# How do substitutions change a nanobody's fit to a Legionella winged helix-turn-helix protein?

The target, a winged helix-turn-helix domain-containing protein from Legionella: MKKKNSPDSLGNPPKNSQGYSNLKPNQRARILKAFKINPRLSTFTLRKMGIVSPAPRIGELREFHEIDTEWTDEADENGVMHHIALYVYYGKKSDLEGN

The starting binder, a nanobody: EVQLVESGGGLVQAGGSLRLSCAASGFTISSDPVYWYRQAPGKEREWVAAIRPNGITRYADSVKGRFTISRDNSKNTVYLQMNSLKPEDTAVYYCNVFRKISPSYTIDYWGQGTQVTVSS

Structure prediction before any mutation:
């Protein structure tokens, strides 16, 4: 079943035509952009975005960003409930304005 | 029953100010992350501002310096002060509370939204 994530006209994986590739720095950038739309991203959501190994990428982002791990129940595409990680974004570490 | 009620939206001229409120009932808002989102017609919903349980605030770059999120625990209410409003701030503004029900179960609550219209 095809997703909206359409590469070229033949359904192949995206080529580097959009200025991005699936290299780790580009995956981290995509995760950060997604956090600005929704500050909570589950493991399932990240995998649907093409982030094959979400936990390592989140670990890398934590060097400069505040990201918590919570646990949540989420149905997969077949309706089966799973107990999975939910990553919660709180912003860059350098933006600490504690009051 | 848990409810979030946004208020304070309206029509305002560019350069003006509005203060939005998100009043919570059925739970105590003080321990929960609270977010403001907005959605303009034909656009994706976008994050605007957040206040963490420890009181630290964050803002989208497009509103930083103009908008201020705050929490008044005595009124069980979160505010969004919007200054120097621009036509591109026109949207329905939603309050979102991220509640942790148990160590392994979290829920998002969303308000119905309040319309903000900024005329040029």

The site spans a helix end and loop (target Lys36 to Pro39) and neighbouring strands. These carry the charged target residues Arg40, Glu66, Glu70 and Asp73, the aliphatic Leu86 and Val88, and the rings of Trp71, His83 and Tyr90.

Every structure and binding verdict here comes from computation, not experiment. Numbering is sequential along each chain and follows no antibody scheme, and residues are the binder's unless marked as the target's. Each trial is compared with the template, the best design so far.

## Trial 1

Ser104, in CDR3, grazes target Trp71, Thr72 and His83. Is p.Ser104Glu a good or bad idea for binding?

A bad idea; predicted binding drops. The variant cannot be placed reliably, so repulsion from target Glu70 or Asp73 is only a possible cause.

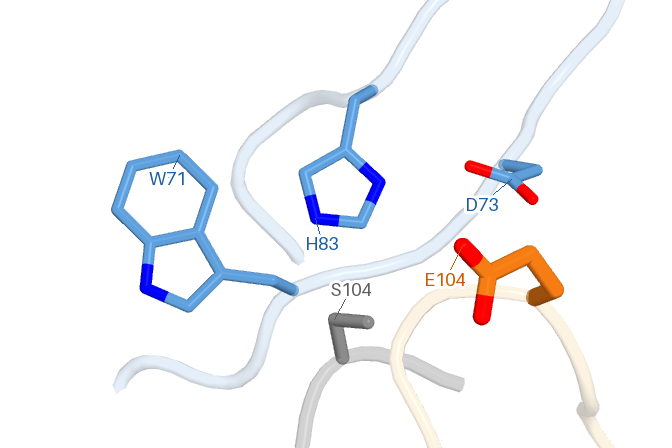
p.Ser104Glu laid onto the template's pose, old side chain gray and new orange, with target Trp71, Asp73 and His83 in blue. Here and below, any dashes link polar atoms that lie close in one sampled model; a bond that most other predictions lack is treated as absent in the text.

## Trial 2

Tyr105, in CDR3, brushes target Trp71. Does p.Tyr105Ser hurt binding?

No, predicted binding is essentially unchanged. Serine keeps the same faint contact, suggesting that the ring contributes little in this pose.

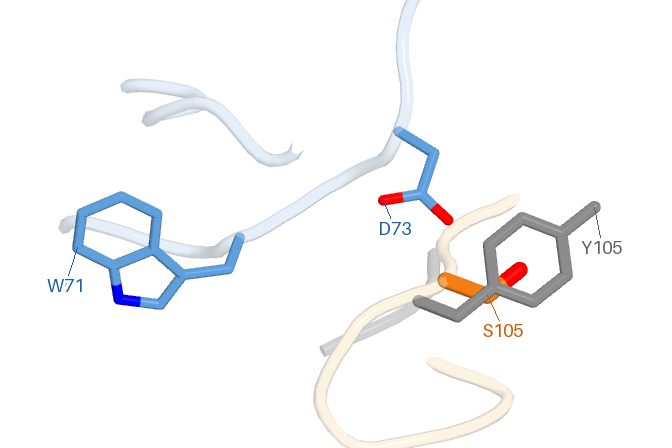
p.Tyr105Ser beside target Trp71 and Asp73.

## Trial 3

Phe98, in CDR3, rests against target Arg40, Glu70, Leu86 and Val88. Does p.Phe98Arg give a stronger binder, a weaker one or no change?

A weaker binder is predicted, with no dependable placement. A positive charge probably sits poorly on a hydrophobic patch beside target Arg40.

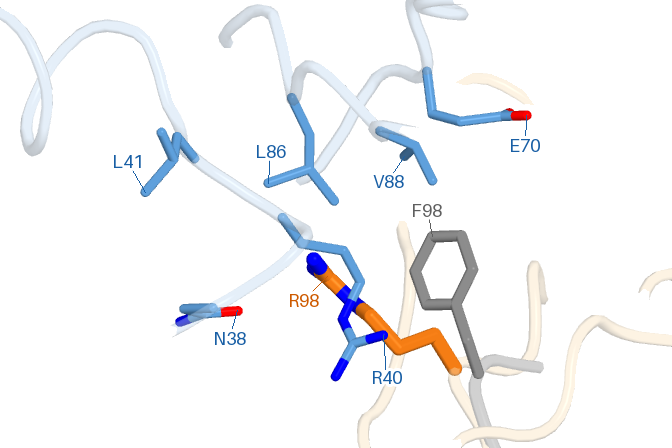
p.Phe98Arg laid onto the template's pose, near target Arg40, Glu70, Leu86 and Val88.

## Trial 4

On that same patch, is p.Phe98Met a good or bad idea?

Neither, really; predicted binding holds steady. Methionine keeps the ring's partners except target Leu86. The pose shifts: among other changes, Tyr37 gains a hydrogen bond to target Asn38 while Arg58 loses its salt bridge to target Glu66. Gains and losses may cancel.

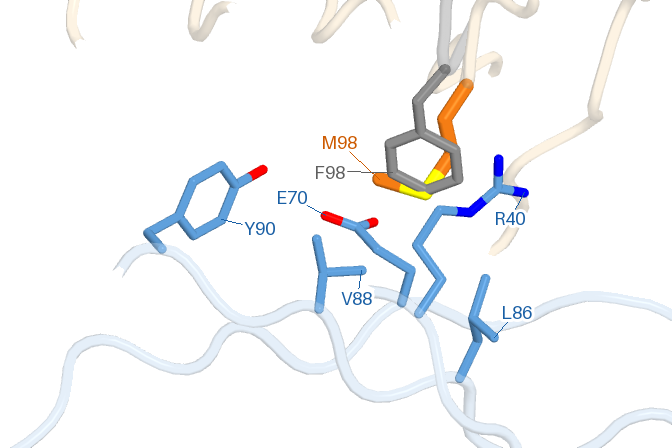
p.Phe98Met among target Arg40, Glu70, Leu86 and Val88.

## Trial 5

Asn54, in CDR2, makes no lasting contact with the target. Does p.Asn54Ser hurt binding?

No, computed binding stays about level. Serine finds no partner either, which probably explains the indifference.

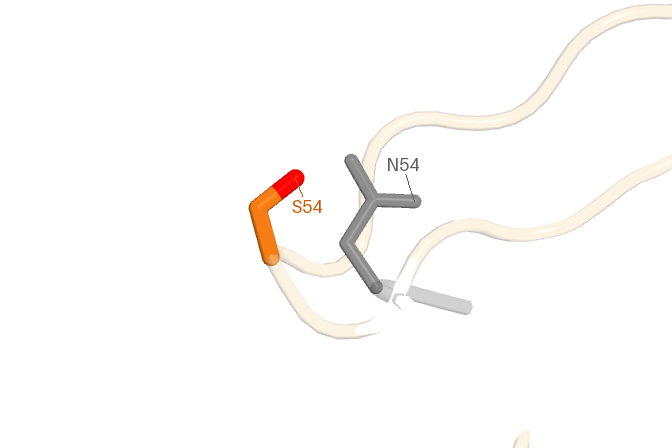
p.Asn54Ser, with no target residue close enough to draw.

## Trial 6

Tyr105 only skims target Trp71. Where does p.Tyr105His belong: stronger, weaker or no change?

No change in predicted binding. The variant's placement is uncertain, however, so its contacts cannot explain the result.

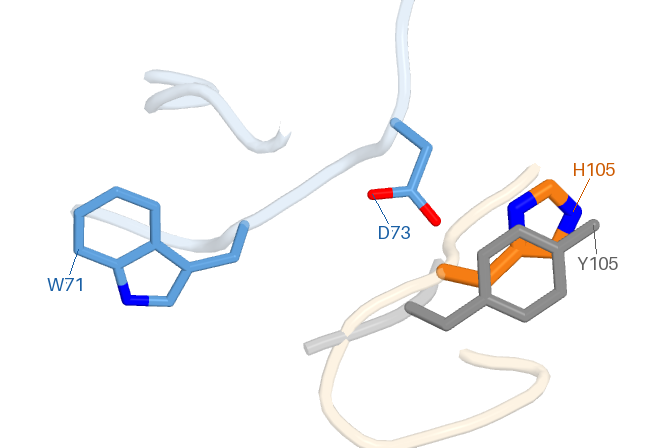
p.Tyr105His beside target Trp71 and Asp73.

## Trial 7

Pro53, in CDR2, just reaches target Tyr90. Is p.Pro53Val good or bad for binding?

Neither; modelled binding holds steady. Valine has no persistent partner, and Phe98 loses touch with target Val88, apparently at little cost.

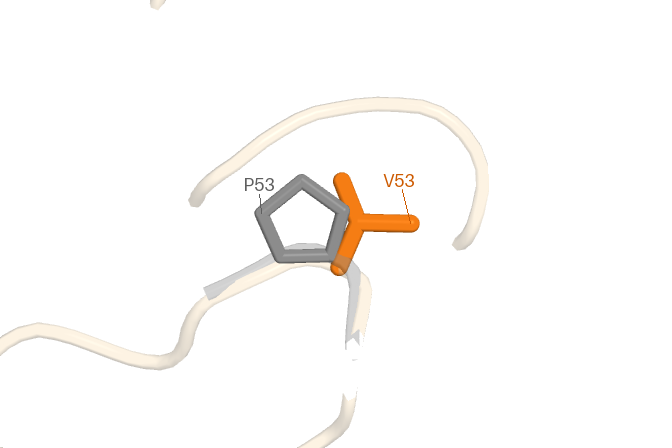
p.Pro53Val, with the old binder laid onto the new pose and no target residue near enough to draw.

## Trial 8

Asn54 has no regular partner on the target. Does the bulkier p.Asn54Tyr hurt binding?

No, predicted binding is much the same. Tyrosine also lacks a partner, yet the pose shifts. Contacts form, including Ile56 with target Leu96, and others break, including the salt bridge from Arg58 to target Glu66. The trade appears even.

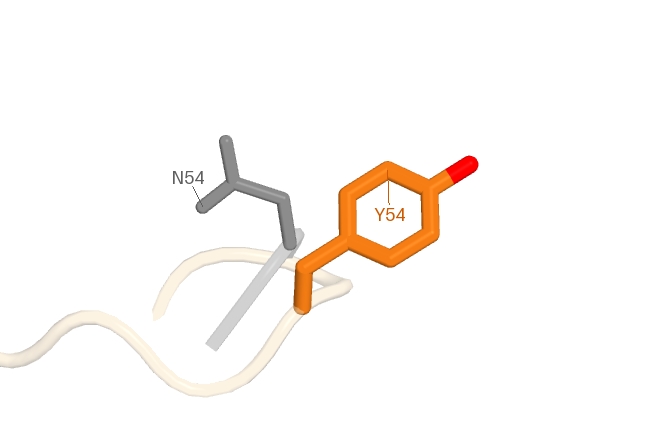
p.Asn54Tyr, with no target residue within drawing distance.

## Trial 9

Phe98 covers target Leu86 and Val88 and meets target Arg40 and Glu70. Is p.Phe98Gln stronger, weaker or no different?

Weaker, by prediction, and without a trustworthy pose. Glutamine is close in size to the tolerated methionine, so polarity is the likely problem.

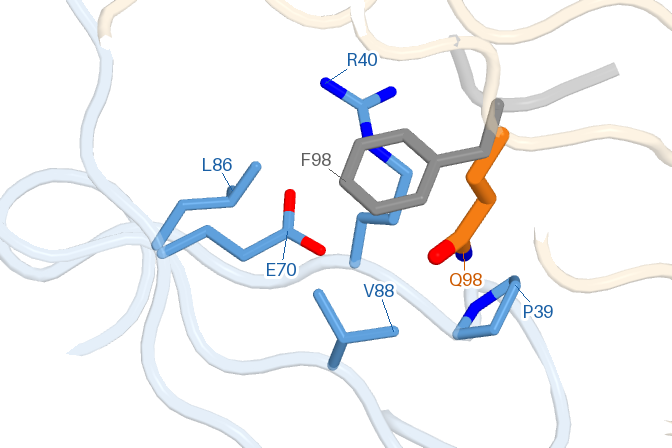
p.Phe98Gln among target Arg40, Glu70, Leu86 and Val88.

## Trial 10

Arg52, in CDR2, forms a salt bridge with target Glu66 and lies against target Tyr90. Is p.Arg52Leu a good or bad idea?

A bad idea; computed binding falls, and no clear pose emerges. Leucine could lean on a ring but cannot pair with an acid, which points to the salt bridge.

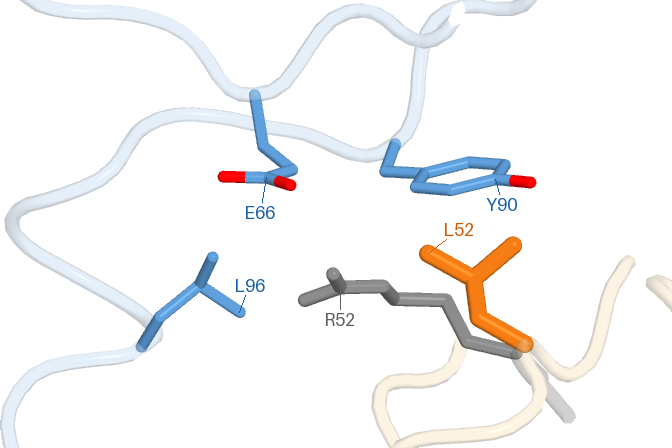
p.Arg52Leu near target Glu66, Tyr90 and Leu96.

## Trial 11

Does p.Arg52Asn, which offers target Glu66 and Tyr90 a polar replacement for that arginine, hurt binding?

Yes, it hurts predicted binding, and the pose is again unresolved. Asparagine is short and neutral, so the position seems to need arginine's charge, its reach or both.

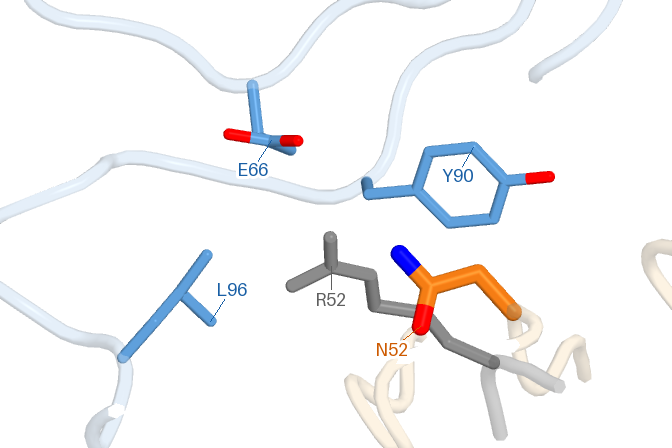
p.Arg52Asn near target Glu66, Tyr90 and Leu96.

## Trial 12

Phe98 still contacts target Arg40, Glu70, Leu86 and Val88. Does p.Phe98Leu make a stronger binder, a weaker one or neither?

A stronger binder is predicted, and it becomes the template. Leucine settles against target Leu86 and the pose shifts. Tyr35 now meets target Arg40, and Tyr37 hydrogen-bonds to target Asn38 and Arg40. In exchange, Pro33 eases off target Tyr90, Tyr37 leaves target Pro39, and Trp47 loses its backbone bond to target Lys36.

Leucine itself touches less than phenylalanine did. A smaller hydrophobic side chain may help by letting its neighbours seat better.

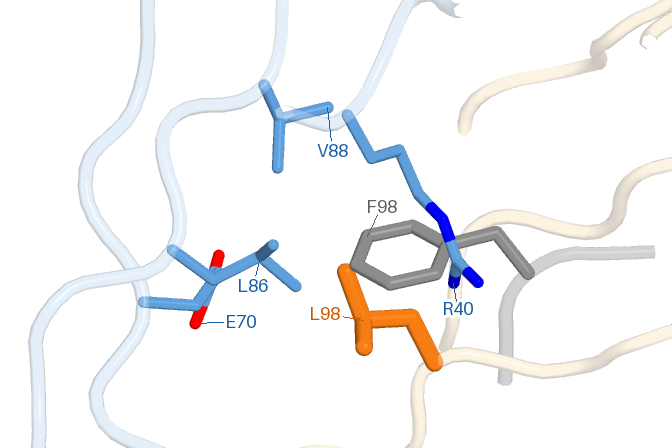
p.Phe98Leu among target Arg40, Glu70, Leu86 and Val88.

## Trial 13

In the new template, Thr106 of CDR3 touches and hydrogen-bonds to target Glu70, while its backbone bonds to target Trp71 and Thr72. Is p.Thr106Val a good or bad idea?

Neither; predicted binding holds, and threonine stays. Valine keeps these contacts except the hydrogen bond to target Glu70. New packing, of Leu98 against target Arg40 and Tyr105 against target Thr72 and Asp73, may compensate.

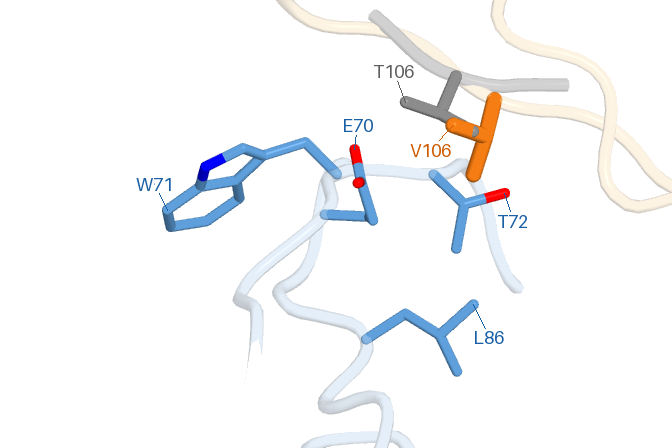
p.Thr106Val beside target Glu70, Trp71, Thr72 and Leu86.

## Trial 14

Ser104 now hydrogen-bonds through its backbone to target His83. Does p.Ser104Glu hurt binding here?

No, modelled binding is essentially unchanged. Glutamate keeps that bond, which plausibly depends little on the side chain.

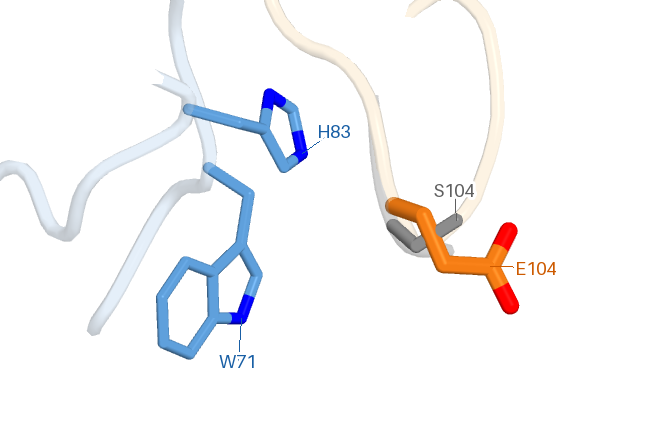
p.Ser104Glu beside target Trp71 and His83.

## Trial 15

Tyr105 now hydrogen-bonds to target Asp73 and leans on target His83. Which fits p.Tyr105His: stronger, weaker or no change?

No change is predicted. Histidine only brushes target Trp71, Asp73 and His83, and the contacts do not explain why the loss costs so little.

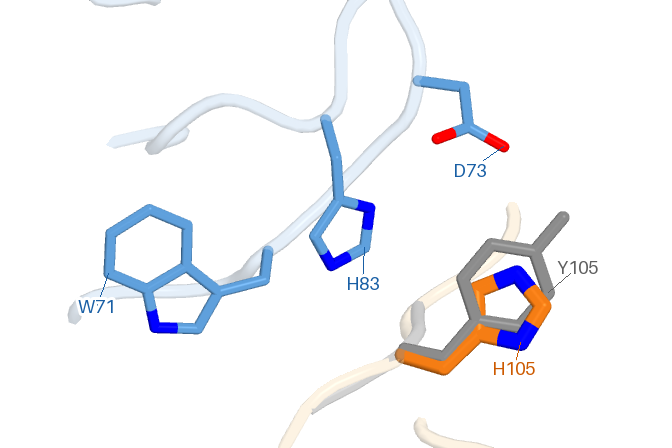
p.Tyr105His beside target Trp71, Asp73 and His83.

## Trial 16

Pro33, in CDR1, makes only glancing contact with target Tyr90. Is p.Pro33Val a good or bad idea?

A good idea; predicted affinity rises, and Val33 joins Leu98 in the template. Valine presses against target Tyr90, and Tyr37 adds packing against target Arg40. The branched side chain probably restores the contact that loosened when the pose shifted.

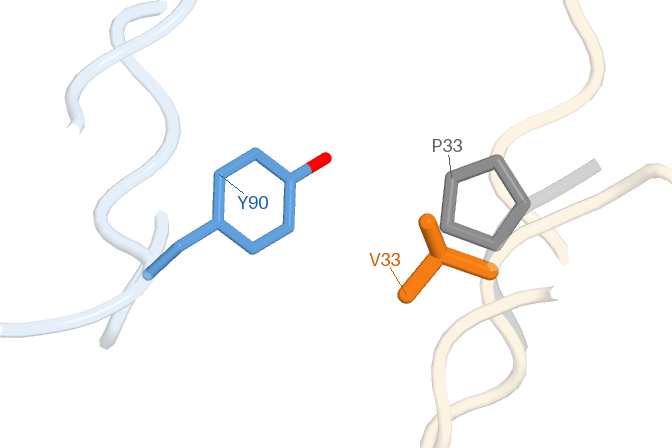
p.Pro33Val next to target Tyr90.

## Trial 17

Thr106 touches and hydrogen-bonds to target Glu70 and pairs backbones with target Trp71. Does p.Thr106Ile hurt binding?

Yes, predicted binding falls sharply, and the binder has no reliable placement. Losing the hydroxyl was tolerated with valine on the previous template, so isoleucine's extra bulk is the likelier cause, perhaps by crowding the paired backbones.

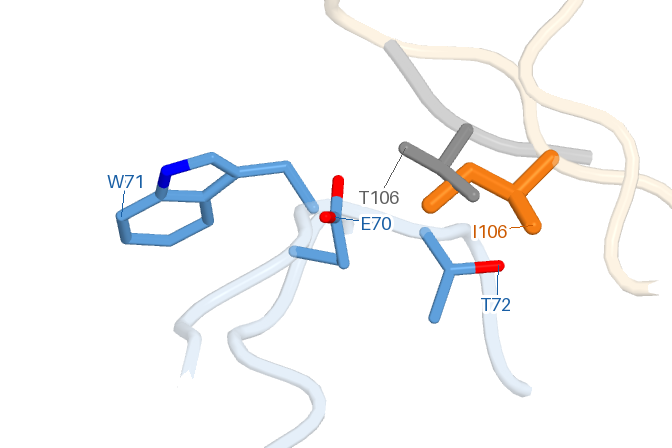
p.Thr106Ile beside target Glu70, Trp71 and Thr72.

## Trial 18

With Thr106 still holding target Glu70 and Trp71, is p.Thr106Val on this template stronger, weaker or no different?

Stronger, by prediction, and Val106 enters the template. It keeps the packing and backbone pairing, loses the hydrogen bond to target Glu70 and adds a backbone bond to target Thr72. Tyr37 closes on target Asn38, Trp47 pairs backbones with target Ile37, and Leu98 reaches target Val88. Ile56 lets go of target Leu96, and Ser104 loses its bond to target His83.

Valine is about threonine's size, which probably lets it fit. Since the same substitution was neutral before Val33 arrived, its benefit appears to depend on that residue.

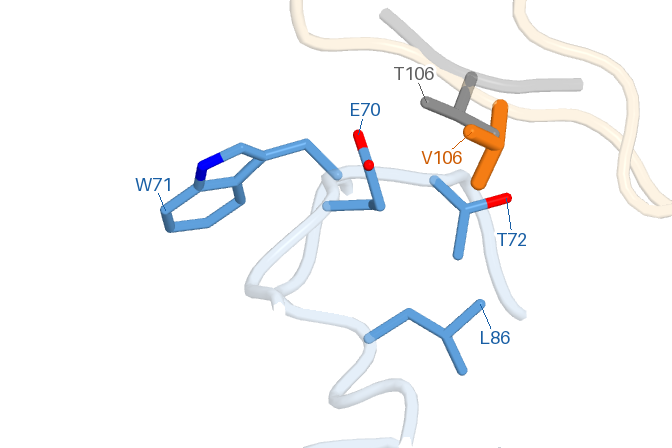
p.Thr106Val near target Glu70, Trp71, Thr72 and Leu86.

## Trial 19

Ser104 now shares a backbone hydrogen bond with target Trp71. Is p.Ser104Glu a good or bad idea here?

A bad idea; predicted binding drops steeply, and serine stays. The backbone of Glu104 bonds to target His83 instead, and the contacts just gained by Tyr37, Trp47 and Leu98 vanish. Glutamate may be tolerable only when the loop already lies toward target His83, as in trial 14.

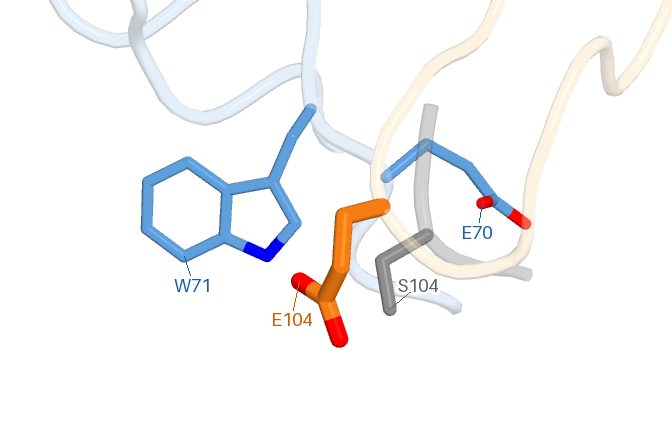
p.Ser104Glu beside target Glu70 and Trp71.

## Which design comes out best?

The template from trial 18 does, carrying p.Pro33Val, p.Phe98Leu and p.Thr106Val. It is predicted to bind far better than the starting design, and its interface is modelled with confidence.

Its sequence: EVQLVESGGGLVQAGGSLRLSCAASGFTISSDVVYWYRQAPGKEREWVAAIRPNGITRYADSVKGRFTISRDNSKNTVYLQMNSLKPEDTAVYYCNVLRKISPSYVIDYWGQGTQVTVSS

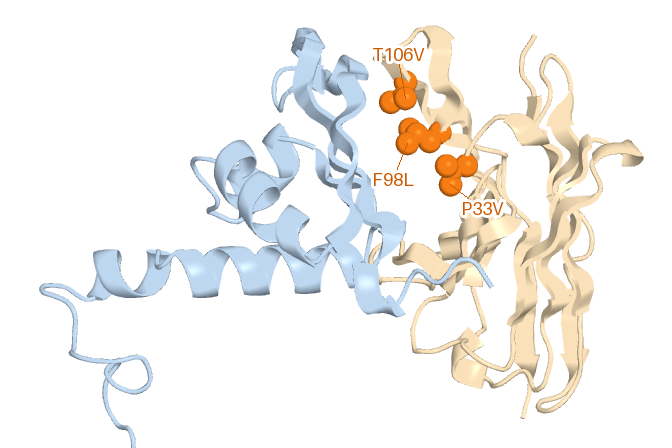
The final complex, target pale blue and binder pale orange, with the side chains that differ from the start as orange spheres.

## What does this target want from a binder?

The predictions favor compact hydrophobic side chains: leucine at 98 over target Leu86 and Val88, valine at 33 against target Tyr90 and, in their company, valine at 106, where CDR3 pairs backbones with target Trp71. They also favor keeping serine at 104 and arginine at 52, opposite target Glu66.

Other positions support the modelled interface but are untested. Lys100 forms a salt bridge with target Glu70, while Tyr35, Tyr37, Asn96 and Asp108 surround target Arg40. Trp47 holds target Ile37 and Pro39, and Arg58 lies along target Tyr89 to Gly91. The substitutions tried at 53, 54 and 105 make little predicted difference.

The predictions disfavor arginine or glutamine at 98, shorter neutral residues at 52, isoleucine at 106 and, on the starting and final templates, glutamate at 104. A neutral result is worth revisiting once the template changes, because the same substitution can then help or harm.